# A nanobody against the UPF0102 protein DEI97_010465

The surface this nanobody covers has two main parts: a helical face rich in charged and aromatic side chains, and a neighbouring strand whose backbone is available for hydrogen bonding. It belongs to the UPF0102 protein DEI97_010465 from Curtobacterium. All structures and binding effects described here are computed, not measured.

Target sequence: MTNRADRPDVGGALPRRDPRRTTGNVGEDHAVEWLERHGFSIIDRNWRCARGEVDIVARDGDTIVFIEVKTRTGQTTGHPLEAVTPRKLARIRQLVPAWFHAHRDQTARAIRIDCIAVTMIADHVAIEHVEALG

Starting nanobody: QVQLVESGGALVQPGGSLRLSCAASGFTFSDGGMRWYRQAPGKEREWVAYINSGGSYTSYEDSVKGRFTISRDDARNTVYLQMNSLKPEDTAVYYCAKTRWLTSGTYKISWGQGTQVTVSS

Co-folded model of the target and the binder:
Amino acid sequence: MTNRADRPDVGGALPRRDPRRTTGNVGEDHAVEWLERHGFSIIDRNWRCARGEVDIVARDGDTIVFIEVKTRTGQTTGHPLEAVTPRKLARIRQLVPAWFHAHRDQTARAIRIDCIAVTMIADHVAIEHVEALG
Amino acid sequence: QVQLVESGGALVQPGGSLRLSCAASGFTFSDGGMRWYRQAPGKEREWVAYINSGGSYTSYEDSVKGRFTISRDDARNTVYLQMNSLKPEDTAVYYCAKTRWLTSGTYKISWGQGTQVTVSS
């Protein structure tokens, strides 16, 4: 909202750390732990290029998987992975060629785009993995 | 029963260094990742660093990156946090935390008692 309702003075302030971004970083580490337990190997985190950012890039056998992580605190009944929009999916697809261009040592028989939802309630962490969003 | 005991907290001057230790008992140390958190007075507990089960992957909160190093010694069931270039804003109680898997998709975080780090200007 603030960025879309951005003040006319876009050059006056340095970026501030978003509290939700800090929570997202914690959720990303929980996602990494789940992925490794389930046989994935982490290649990249928070990889950026001019077209955007992907949260995790991992290898699952011969498949390279581009992963969006969503983090929630508390139980959200009846709300599955609502945070991955068609626009975000399309943006991730556009990143894939750029990622391979920057990682010429990486080859894959397939690519996949997945989402991991991390729910943190007190001392408990629940992980939902949704394969093949697109 | 999981027990985590932090040690090594002290009063240090800005720019100084300190190494925290977290000894774990009551479970298989190599099963799951280890984390450091900290809680400054009047603030919520915040994540600081993570090391995975095999030690091949580490990550850090942005404000400590380059200054803090997490490591583990599986033979001694211990995780460490090496803190260099300490600043007054690093003053906090530091907690280690351990993952204990309950199912394929859920786990519980167990906490230690904490150790006080004070960086006095």

Numbering runs sequentially along each chain and follows no antibody scheme. Target residues are labelled as such, and all others belong to the binder.

In the starting model, G33, R35, Y50, T99 and W101 surround target E33 on the helix. CDR2 reaches target D29, E36 and R45, while CDR3 residues 105 to 109 pair with the backbone of target D123 to I127. This design is our first running best.

## 1. S104N and Y107H

Introducing S104N and Y107H into the binder sharply lowers its predicted affinity. Beforehand, the S104 backbone hydrogen-bonds to target W34 and H38, while Y107 packs against and hydrogen-bonds to target H30 and V125. The variant cannot be placed reliably on the target. Histidine may fill the tyrosine's space poorly, but the two mutations cannot be judged separately.

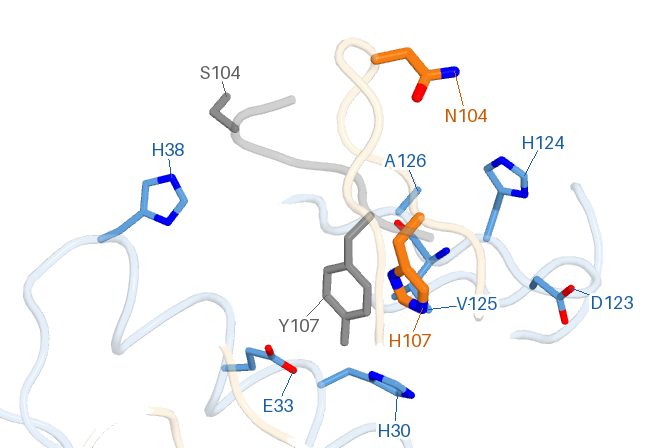
Y107H and S104N laid onto the earlier pose near target H30, H38 and V125, with old side chains gray, new ones orange and target residues blue. Each close-up shows one of several predicted models, with close polar atoms joined by dashes; some don't hold up in repeat predictions, and the text doesn't count them.

## 2. R35K and Y50V

The model suggests that R35K with Y50V leaves affinity far lower than before. R35 forms a salt bridge with target E33 and a hydrogen bond with target H30, and Y50 rests against target D29 and E33. No dependable complex emerges for the variant. Lysine keeps the charge but lacks arginine's broad hydrogen-bonding group, and valine lacks tyrosine's reach, so either could be responsible.

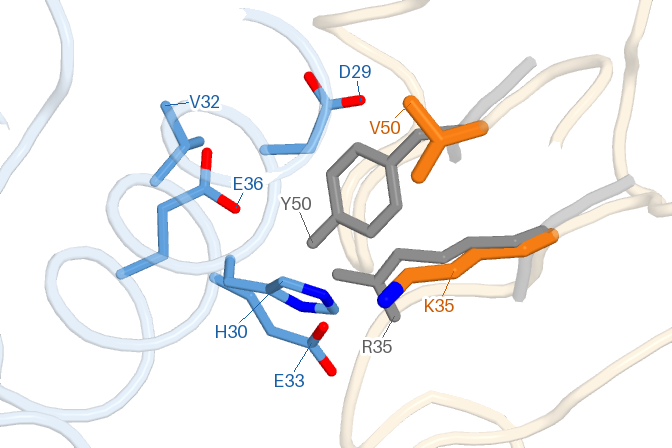
R35K and Y50V beside target D29, H30 and E33.

## 3. G33L and R35E

Once G33L and R35E are in the sequence, affinity is expected to be much lower. Both original residues engage target E33, G33 through its backbone and R35 through its charge. The variant's position is uncertain. A glutamate would plausibly repel target E33, and a leucine may crowd the close approach that glycine permits.

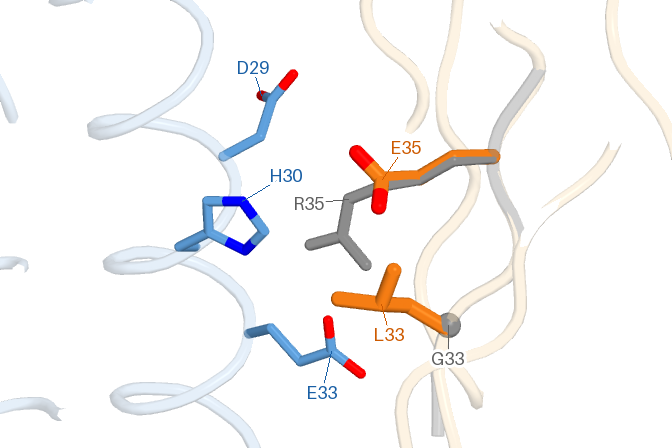
G33L and R35E laid onto the earlier pose, with target D29, H30 and E33.

## 4. S59R and G105M

The variant carrying S59R and G105M is likely to bind about as well as the running best. S59 hydrogen-bonds to target D29 and R45. R59 instead forms salt bridges with target E28 and D29, but lies against the like charge of target R45, and E61 loses its salt bridge to target R17. These gains and costs may cancel. M105 retains glycine's backbone hydrogen bond to target I127. Neither mutation is carried forward.

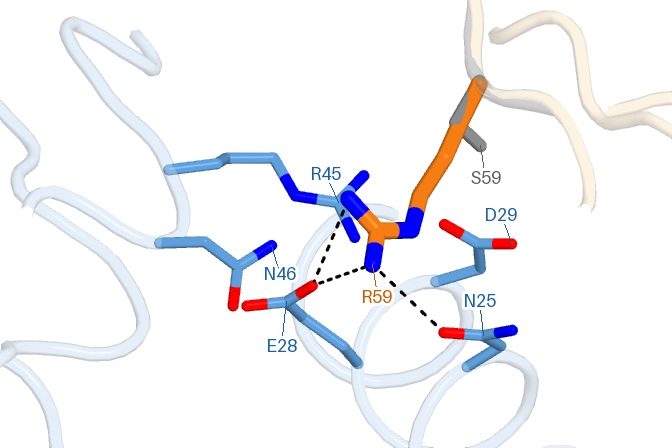
S59R near target E28, D29 and R45, with the old binder laid onto the new pose.

## 5. S104T and Y107L

With S104T and Y107L, the nanobody likely ranks below the running best as a binder. It adopts a different pose. The two positions give up target H30, W34, H38 and V125, leaving T104 only grazing target P97 and F100, and L107 brushing target R93. One reading is that the original pose depends on a flat ring at 107, though the branched threonine may also contribute.

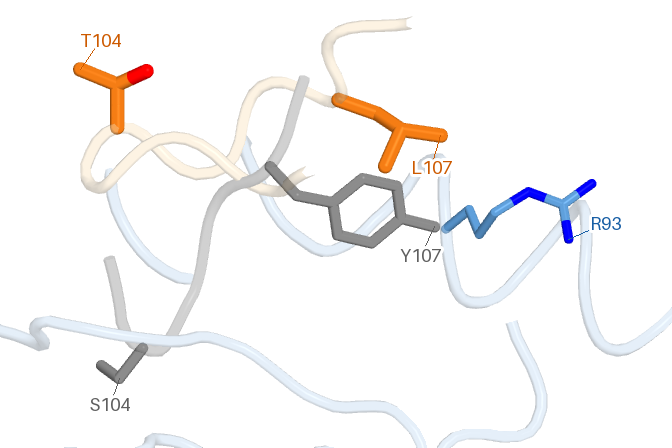
Y107L and S104T with target R93, the old binder laid onto the new pose.

## 6. T106S and Y107L

In the variant with T106S and Y107L, predicted recognition of the target is far poorer than in the running best. T106 originally lies against target A126, next to Y107 on target H30 and V125. The model finds no convincing arrangement afterwards. Three losing variants now share the removal of Y107, which points to that residue without isolating it.

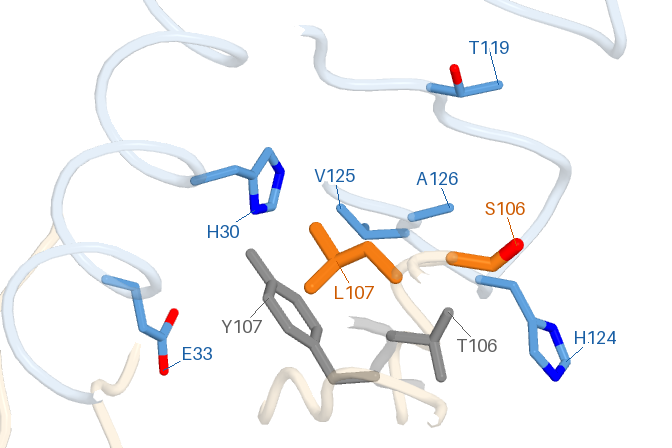
Y107L and T106S laid onto the earlier pose, near target H30, V125 and A126.

## 7. Y50K and Y57D

Introducing Y50K and Y57D lowers the binder's computed affinity. K50 trades tyrosine's packing for salt bridges to target E33 and E36, and R35 gains one to target D29. However, D57 makes no lasting contact, whereas Y57 covers target V32, I42 and R45 and hydrogen-bonds to the last. Also lost are the D31 salt bridge to target R37 and, at target E33, the G33 hydrogen bond and T99 packing. The new charge pairs apparently cannot repay these losses.

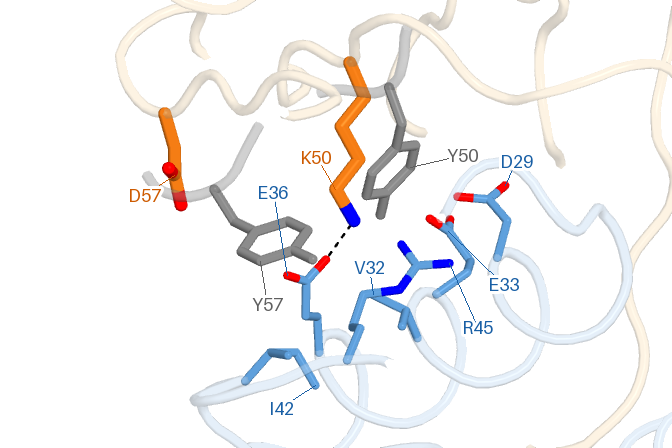
Y50K and Y57D among target V32, E33, E36, I42 and R45.

## 8. N52Y and Y57E

The model suggests that N52Y with Y57E leaves affinity much lower than before. N52 touches and hydrogen-bonds to target E36, and Y57 supplies the packing just described. The variant has no trustworthy pose. Tyrosine may be too large at 52. Both acidic replacements of Y57 also occur in losing variants, suggesting that a charge opposite to target R45 is no substitute for the ring.

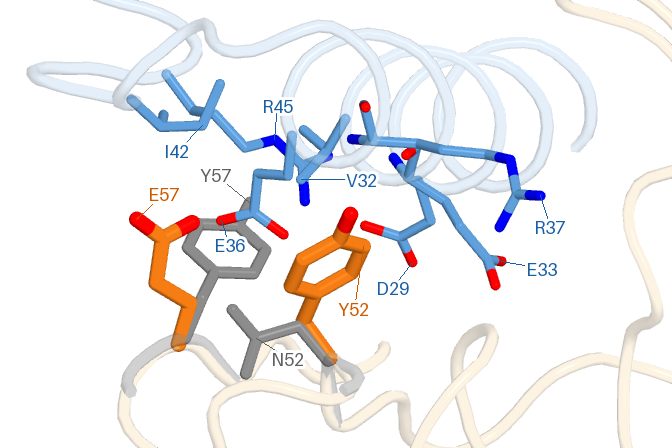
Y57E and N52Y laid onto the earlier pose, near target V32, E36, I42 and R45.

## 9. T99V

Once T99V is in the sequence, affinity is predicted to be far lower. T99 sits against target E33 and hydrogen-bonds to it, while the valine variant cannot be positioned with confidence. This single mutation is instructive because valine has nearly threonine's shape, with a methyl replacing the hydroxyl. The likely cost is a carboxylate left facing carbon where it had a hydrogen-bond donor.

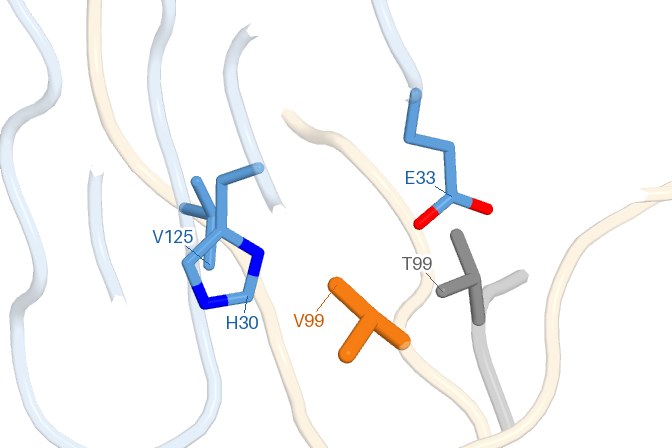
T99V laid onto the earlier pose, with target H30, E33 and V125.

## 10. M34W

The M34W variant is likely to bind about as avidly as the running best. Neither methionine nor tryptophan holds a contact with the target here, although Y107 gains packing against target I127. Position 34 probably points away from the interface, despite lying between two contact residues. The starting design remains the running best.

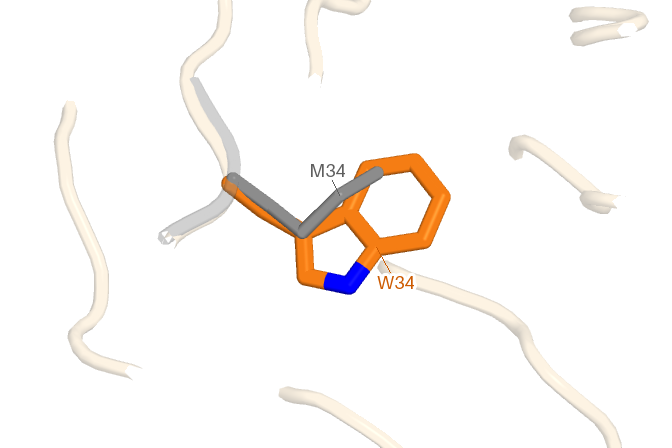
M34W, with no target residue close enough to be drawn.

## 11. S53R and S104R

With S53R and S104R, the nanobody likely ranks above the running best as a binder. S53 has no stable contact, but R53 lies along target E36 and hydrogen-bonds to its backbone. R104 preserves the backbone hydrogen bonds to target W34 and H38 and adds packing against that histidine.

There are costs: D31 and E61 lose their salt bridges to target R37 and R17, respectively, and K65 approaches the like charge of target R17. The added reach of the arginines seems to outweigh these, though neither earns the credit alone. Both mutations are carried forward.

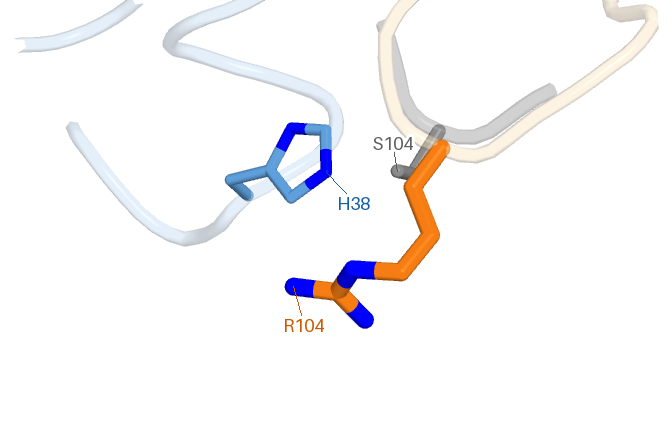
S104R beside target H38.

## 12. T106E and I109L

In the variant with T106E and I109L, modelled recognition of the target improves over the running best. Where T106 touches only target A126, the longer E106 spans target H124 as well. L109 keeps the backbone hydrogen bond to target D123 but loses isoleucine's packing there. Elsewhere, W111 gains a hydrogen bond to target D123, and K65 is no longer close to target R17. Wider coverage of the strand and reduced repulsion may both help. The pair joins the running best.

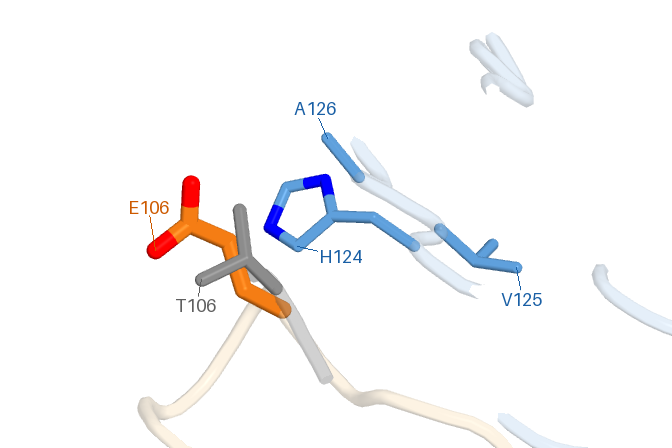
T106E alongside target H124, V125 and A126.

## 13. G33H and G105I

Introducing G33H and G105I greatly lowers predicted affinity. H33 presses against target E33 in place of glycine's backbone hydrogen bond, and the pose shifts. Y50 loses a hydrogen bond to target E33, while N52 packing and the R53 hydrogen bond disappear at target E36. I105 still pairs with target I127, as M105 does in variant 4. Bulk at 33 is therefore the likelier cause, consistent with variant 3.

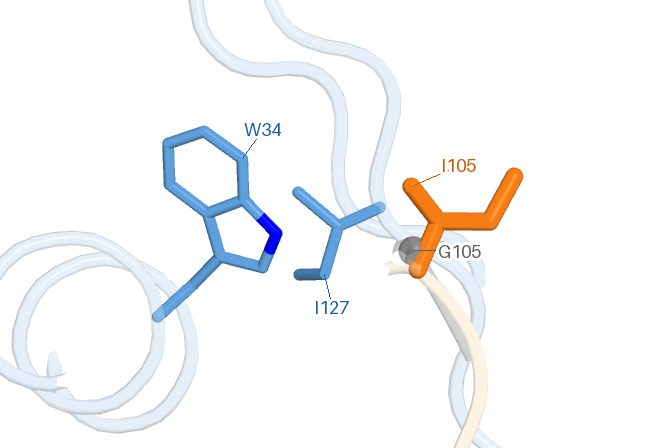
G105I near target W34 and I127.

## 14. Y107F

The model suggests that Y107F leaves affinity higher than before. Phenylalanine retains the packing against target H30 and V125 and the backbone hydrogen bond to the latter. It gives up tyrosine's hydrogen bond to target H30 and its contact with target E33.

Lost contacts alone do not explain a gain, though the hydroxyl may cost more to bury than its bond returns. Set beside the histidine and leucine variants, this result suggests that the six-membered aromatic ring is what matters. Y107F is carried forward.

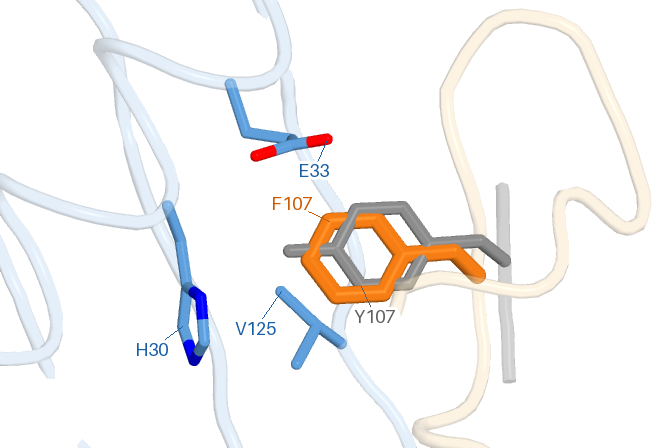
Y107F with target H30, E33 and V125.

## 15. T99V and K108S

Once T99V and K108S are in the sequence, expected affinity is far lower. The pose shifts, and V99 meets target R93 instead of bonding to target E33. S108 loses lysine's packing against target H124, and the E61 salt bridge to target R17, present again in the running best, breaks. Variant 9 suggests that T99V could suffice for this loss, so the effect of K108S remains unknown.

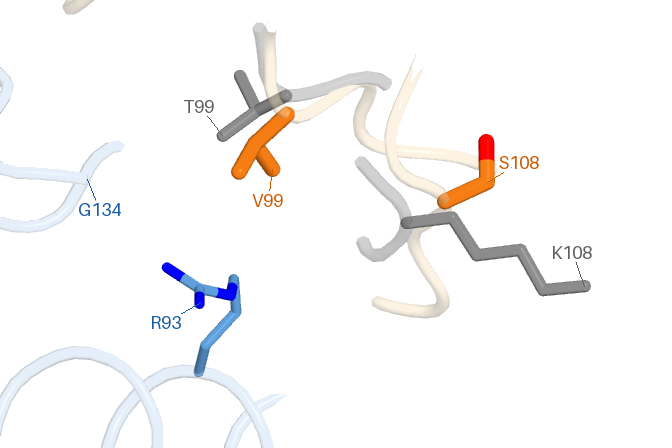
T99V and K108S with target R93 and G134, the old binder laid onto the new pose.

## 16. F107Y and L109K

The variant carrying F107Y and L109K is likely to bind much less avidly than the running best. F107 rests on target H30 and V125, and the L109 backbone pairs with target D123. No reliable pose is found after mutation. Restoring tyrosine undoes a gain, but earlier designs hold their pose with it, which casts suspicion on lysine at 109 or on the combination.

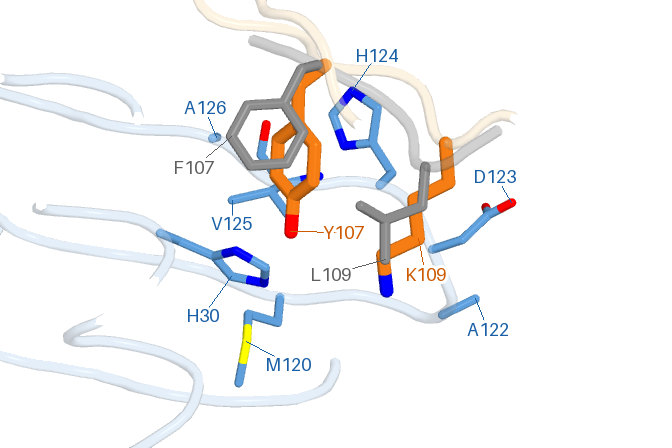
F107Y and L109K laid onto the earlier pose, near target H30, M120, D123 and V125.

## What this target wants from a binder

The overall best is variant 14, which carries S53R, S104R, T106E, Y107F and I109L. It is predicted to bind far better than the starting design, with a confidently modelled interface.

Final nanobody: QVQLVESGGALVQPGGSLRLSCAASGFTFSDGGMRWYRQAPGKEREWVAYINRGGSYTSYEDSVKGRFTISRDDARNTVYLQMNSLKPEDTAVYYCAKTRWLTRGEFKLSWGQGTQVTVSS

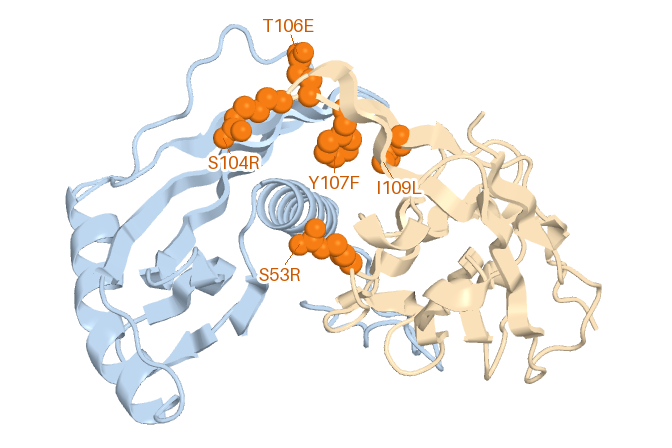
The whole final complex, with the target pale blue, the binder pale orange and side chains that differ from the start as orange spheres.

On the helix, the predictions favor hydrogen-bond donors and positive charge around target E33: the backbone of a glycine at 33, arginine at 35, tyrosine at 50 and the threonine hydroxyl at 99, with W101 packed alongside. N52 and R53 engage target E36, Y57 covers target R45, and R104 reaches target H38.

Along the strand, they favor backbone pairing through positions 105, 107 and 109, with phenylalanine at 107 against target H30 and V125. Long side chains at 106 and 108 cover target H124, and leucine suits 109.

The predictions argue against bulk at 33, an acid at 35 or 57, loss of the hydroxyl at 99, histidine or leucine at 107, and lysine at 109. The evidence is firmest at 99 and 107, where single mutations show one hydroxyl to be worth keeping and the other better removed. The remaining preferences are inferred from paired mutations and modelled contacts.